User: My target is a bacteriophage tail tape measure C-terminal domain-containing protein from Alphaproteobacteria.

Target: MTITPINVPDLINQIKTQATAILGQNIETAQGFSQQQLAAMAQQAETIAGGIASGEIRPSLQQFFLDQLKQSAQNFVRVLVGLSLVTAEQLWNGVVGTLWGALSGATGLHFTPPAWGQ

Starting minibinder: DDDDDDDDDDFLSKLVKKLKKLMKKLIKLLEKYLDKLENDGGGGDDDDLKKDIKFLAKFIKQPLKQLNEDNFFDYFQIFFNTLPLFLELIRKR

Modelled complex:
Amino acid sequence: MTITPINVPDLINQIKTQATAILGQNIETAQGFSQQQLAAMAQQAETIAGGIASGEIRPSLQQFFLDQLKQSAQNFVRVLVGLSLVTAEQLWNGVVGTLWGALSGATGLHFTPPAWGQ
Amino acid sequence: DDDDDDDDDDFLSKLVKKLKKLMKKLIKLLEKYLDKLENDGGGGDDDDLKKDIKFLAKFIKQPLKQLNEDNFFDYFQIFFNTLPLFLELIRKR
């Protein structure tokens, strides 16, 4: 079992790289992009992963905290893609795949990334 | 207070300030209840509740200094979801 704690700056850069590839443009210049929003989302992931790994988050509450991260990812994706549902799903898969992969790496557990909802 | 200039802030800045105050109040409520649980002594069920409340306070407290106009909605959702969870946890006990 290999545990890779979340490094928040690295996670931010991974998300930027995925989002840039998906959007076909530098995410930092995209309308609706906020560095502060992205940083807060990445910090949430680190805090949740740390709490799961340490046992501070009991198993019965893990989904509540994962749902908070999911909502942050929904907000991040929604402001970047506006009304394009096709682009929204592609960006979602990249962003959420990166976040949930980081959670899994930091905890040694498998977390299925949530599908783009509706 | 004579150095208060909140009336000059735009609407979103005022909402951010209000949310910060609400989240700080929620943190104080969580910590006060945690103190009550620690003073009443421990049982197995109380130990789980202590853990839950400690982490909820940590989860809310850590991002509070990052709260701004760009991430306001995310933190509002956190507050809106966390308060009912706390109330549900203490109701079952």

Where is the site?

Advisor: Binder helices 2 and 3 cover a mostly helical surface, where the target's nonpolar I48, I57, L61, F64 and F65 lie among polar residues such as Q43, E56, R58 and N75. All structures and outcomes here are computed, not measured. Each step is compared with the parent, the best design so far.

User: What happens with the binder replacements D52S and L85E?

Advisor: D52 in helix 2 forms a salt bridge with target R58 and touches L61, while L85 in helix 3 rests on target F64. The pair is far inferior by the score. Both new residues only graze the target, and the binder shifts. Either the lost charge pairing or the lost nonpolar contact could be responsible.

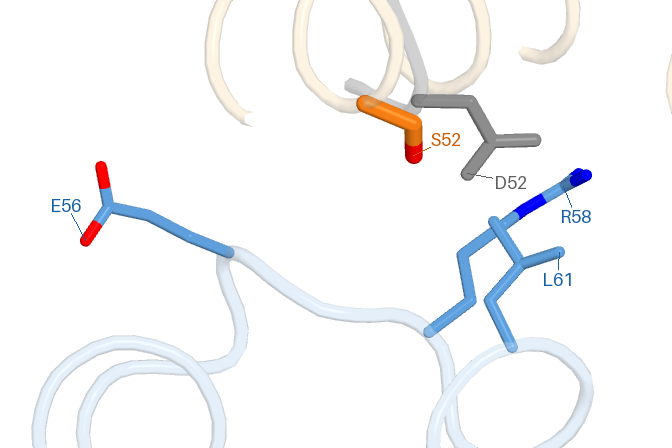
D52S, with the old side chain gray, the new one orange, and target E56, R58 and L61 blue. Here and below, any dashes link polar atoms that lie close in one sampled model; the description keeps to bonds found in a majority of the models.

User: And D74L?

Advisor: D74 in helix 3 hydrogen-bonds to target N75. By the score, the replacement is inferior. Leucine lies against target S72, and binder Q77 also loses its bond to N75, suggesting that this spot needs a polar partner.

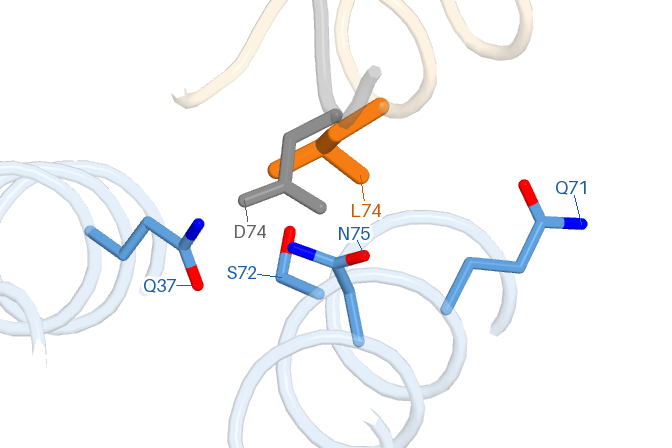
D74L beside target Q37, S72 and N75.

User: What about T82A?

Advisor: T82 in helix 3 only brushes target F64. The score is essentially unchanged, so the parent stays. Alanine makes equally little contact, so there is probably little to lose.

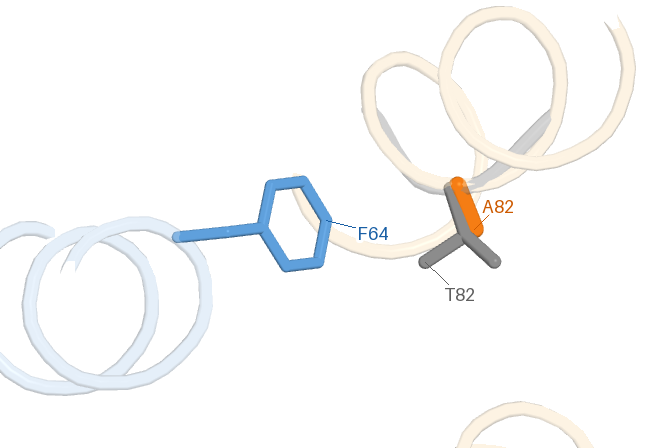
T82A beside target F64.

User: Q62F with Q77K?

Advisor: Q62 in helix 2 touches target Q43, and Q77 in helix 3 hydrogen-bonds to target N75. This step is far inferior by the score. Both contacts survive, leaving the drop unexplained.

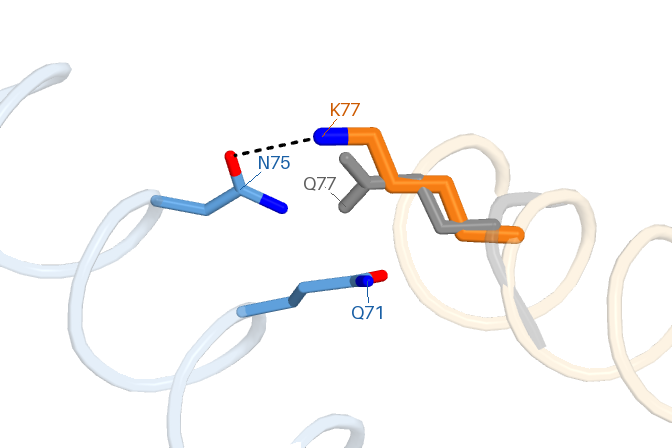
Q77K near target Q71 and N75.

User: What does D74S do?

Advisor: It replaces the aspartate bonded to target N75, and scores about level with the parent. Serine keeps that hydrogen bond, which may matter more than the negative charge.

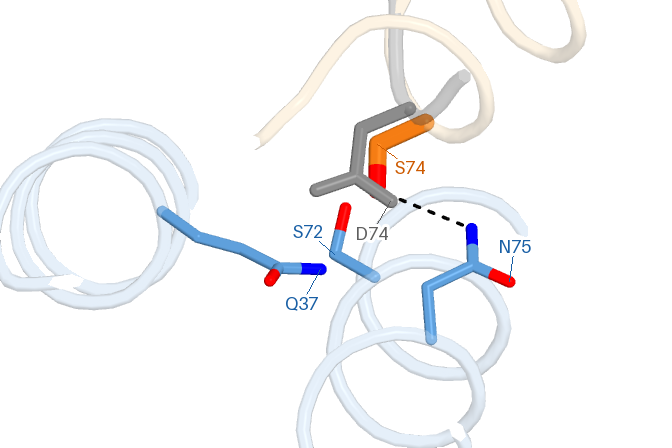
D74S with target Q37, S72 and N75.

User: G42D with Q62F?

Advisor: Loop residue G42 has no lasting target contact, while Q62 meets target Q43. The score hardly moves. D42 makes no stable contact either, and F62 still meets Q43. This casts suspicion on Q77K in the earlier pair, though no step isolates it.

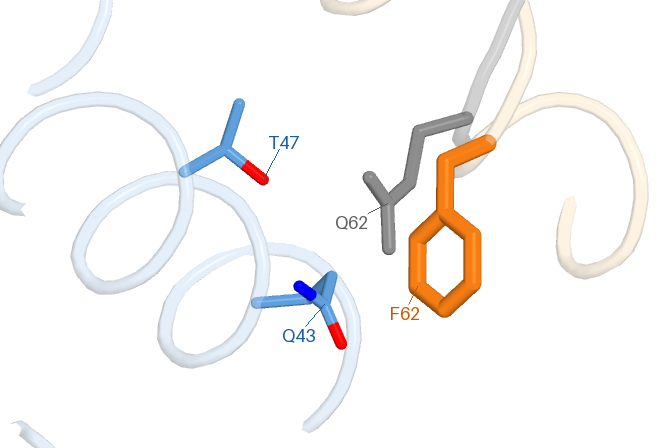
Q62F near target Q43 and T47.

User: How about Q66Y?

Advisor: Q66 in helix 2 scarcely reaches target A40 and Q43. The replacement is superior by the score and becomes the parent. Tyrosine lies across target A39, A40 and Q43, its broad ring probably covering surface that the small alanines leave open. Elsewhere, binder K51 bonds to the target's G55 backbone and binder T82 settles against F64, while binder Q62 leaves Q43.

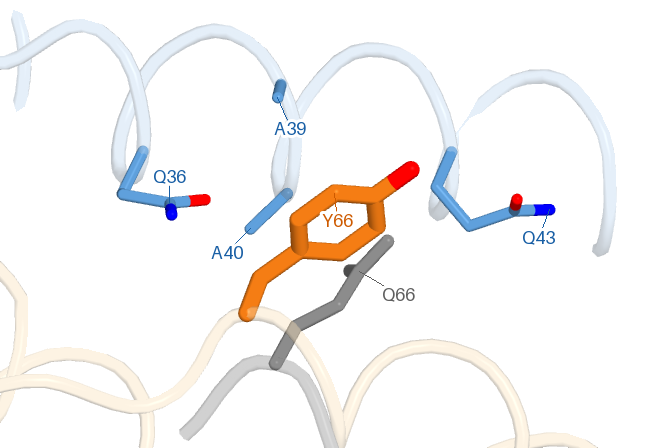
Q66Y with target A39, A40 and Q43.

User: And F55I?

Advisor: F55 in helix 2 nestles among target T47, G51, E56, I57 and F65. Isoleucine is inferior by the score. It loses T47 and G51, so a shorter, branched side chain apparently cannot span this patch.

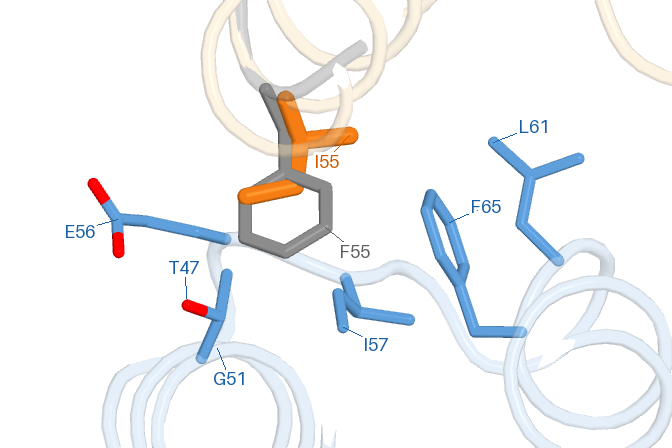
F55I among target T47, G51, E56, I57 and F65.

User: F59R?

Advisor: F59, a helical turn along, contacts target Q44, I48, F65 and Q68. By the score, arginine is far inferior. The prediction yields no reliable placement for the binder, plausibly because a charge is costly to bury against I48 and F65.

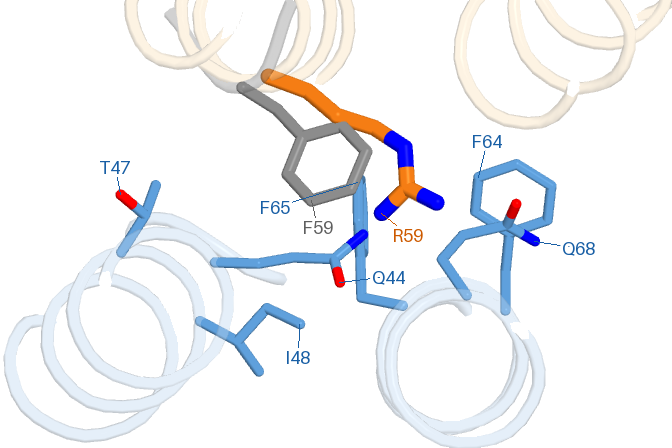
F59R laid onto the parent's pose, near target I48, F65 and Q68.

User: What about F59I?

Advisor: This replaces the same ring between target I48 and F65, and is far inferior by the score. Isoleucine touches target T47 and F65 but loses Q44, I48 and Q68, and binder N81 also lets go of Q68. Being nonpolar seems insufficient without the ring's reach.

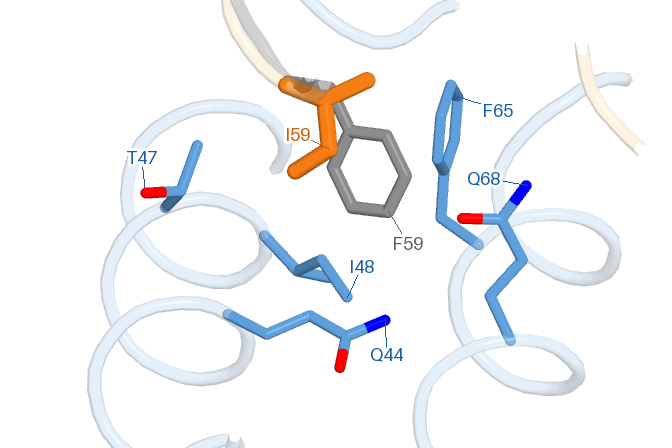
F59I among target Q44, T47, I48, F65 and Q68.

User: And D74Q?

Advisor: In this parent, D74 hydrogen-bonds to target Q37 and N75. The variant is inferior by the score. The longer glutamine bonds to target S72 instead. Together with the leucine and serine results, this points to N75 as the useful partner.

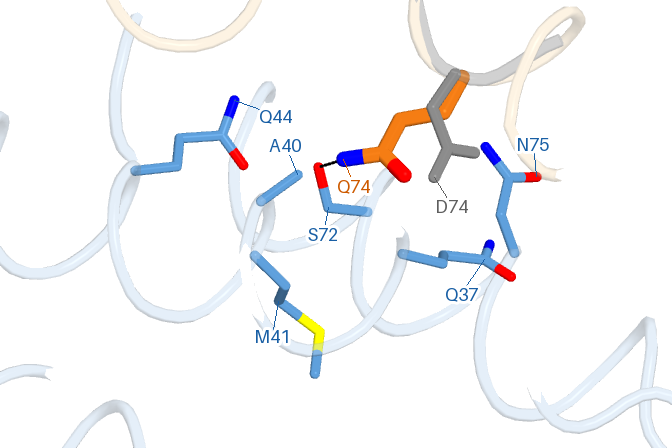
D74Q near target Q37, S72 and N75.

User: How does F55H fare?

Advisor: F55 spans the target patch around G51, I57 and F65. Histidine proves far inferior by the score. It adds hydrogen bonds to target E56 and the T47 backbone but loses G51. Those bonds probably fail to repay the cost of burying a smaller, more polar ring.

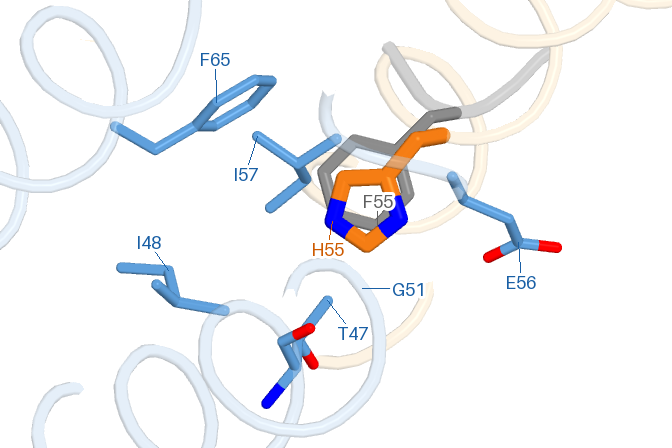
F55H among target T47, G51, E56, I57 and F65.

User: I78L with T82V?

Advisor: In helix 3, I78 skims target Q44, and T82 now rests on target F64. The pair is superior by the score and becomes the parent. L78 lightly touches target Q44 and Q68, V82 keeps F64, and binder Y75 leaves target A40. Valine swaps a hydroxyl for a methyl, which may suit the aromatic ring, but neither replacement can be credited alone.

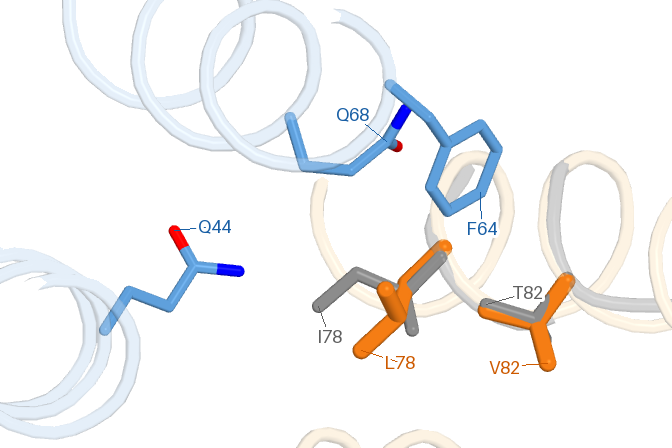
I78L and T82V with target Q44, F64 and Q68.

User: What about F59A?

Advisor: F59 still contacts target Q44, I48, F65 and Q68. Alanine is far inferior by the score. Its methyl reaches only F65, again suggesting that this position needs a large ring to fill it.

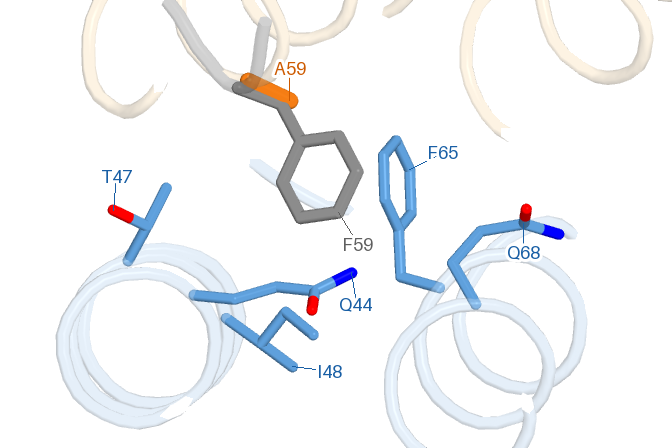
F59A among target Q44, I48, F65 and Q68.

User: N68T with Q77R?

Advisor: Loop residue N68 touches target Q36, and Q77 hydrogen-bonds to target Q71 and N75. The pair is comparable by the score and is not kept. Threonine retains Q36, while arginine bonds to target Q71 and S72, perhaps making up for N75. A positive charge at 77 thus appears tolerable in this setting.

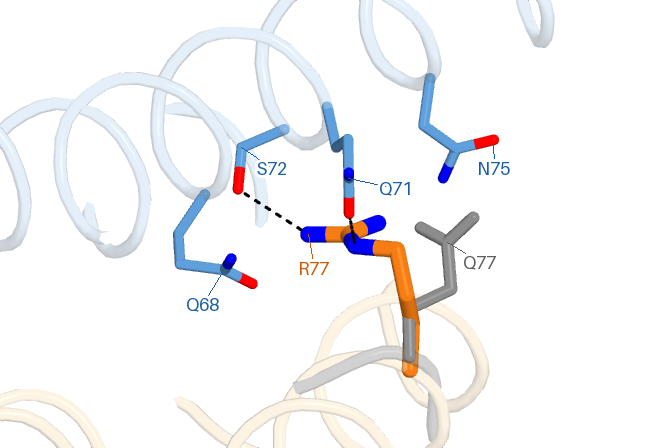
Q77R near target Q71, S72 and N75.

User: And L85K?

Advisor: L85 leans on target F64. The score stays about the same. Lysine keeps that contact, probably through its hydrocarbon stem, although binder V82 loses touch with F64.

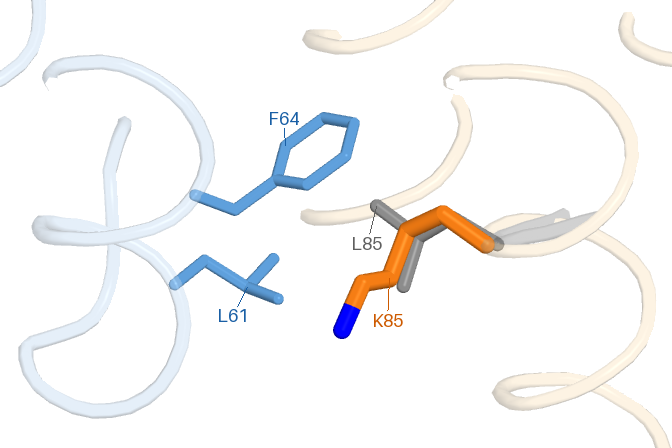
L85K beside target L61 and F64.

User: Q62F with N68T?

Advisor: Here Q62 touches target Q43 and hydrogen-bonds to T47, while N68 meets target Q36. This step roughly ties with the parent by the score. The new residues keep Q43 and Q36, and binder Y75 regains target A40. The lost T47 bond appears dispensable.

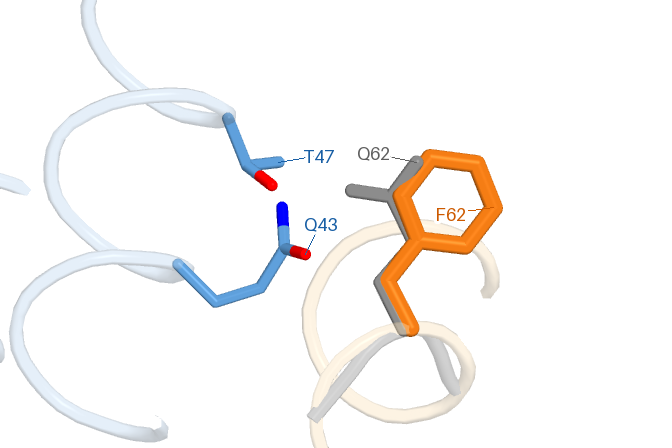
Q62F beside target Q43 and T47.

User: What does N81Q do?

Advisor: N81 in helix 3 sits against target F64 and Q68, hydrogen-bonding to the latter. By the score, little changes. Glutamine touches both without the bond, suggesting that close contact is enough here.

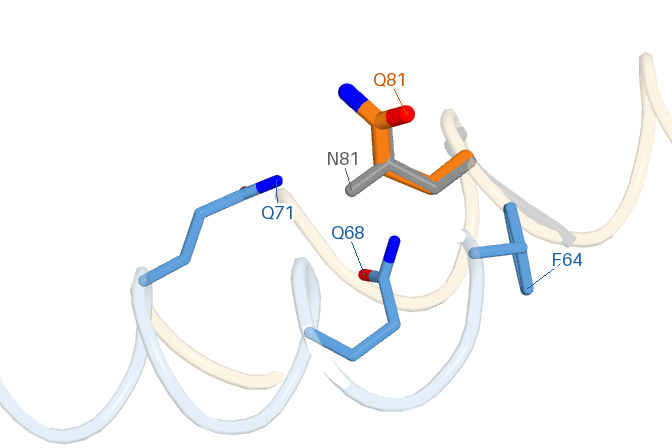
N81Q with target F64, Q68 and Q71.

User: Which design is best overall?

Advisor: The one carrying Q66Y, I78L and T82V. It is far superior to the start by the score, and its interface is predicted with confidence.

Final design: DDDDDDDDDDFLSKLVKKLKKLMKKLIKLLEKYLDKLENDGGGGDDDDLKKDIKFLAKFIKQPLKYLNEDNFFDYFQLFFNVLPLFLELIRKR

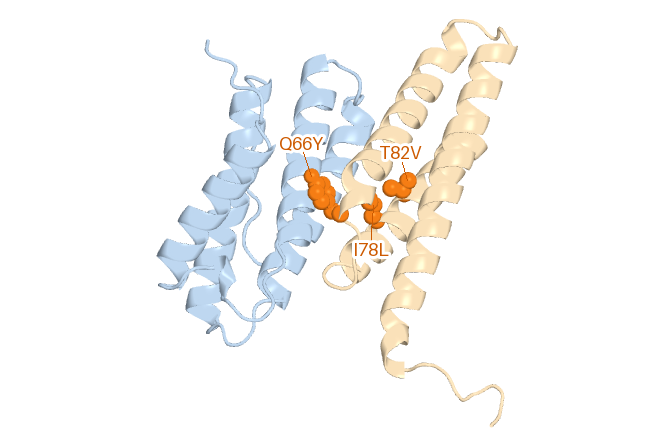
The final complex, with the target pale blue, the binder pale orange and the changed side chains as orange spheres.

User: What does this target want from a binder?

Advisor: The predictions favor phenylalanines at binder positions 55 and 59, both against target F65, with 55 also covering G51 and I57, and 59 reaching I48. They favor tyrosine at 66 over target A39, A40 and Q43, and leucine at 78 together with valine at 82, the latter on target F64.

Around this core, they favor a short hydrogen-bonding side chain at 74, aspartate or serine, facing target N75. Binder D52's salt bridge to target R58 seems worth keeping, though its contribution is not isolated. Binder positions 62, 68, 81 and 85 allow some variation. The predictions argue against smaller, polar or charged replacements at 55 and 59, leucine or glutamine at 74, and the pairs D52S with L85E and Q62F with Q77K.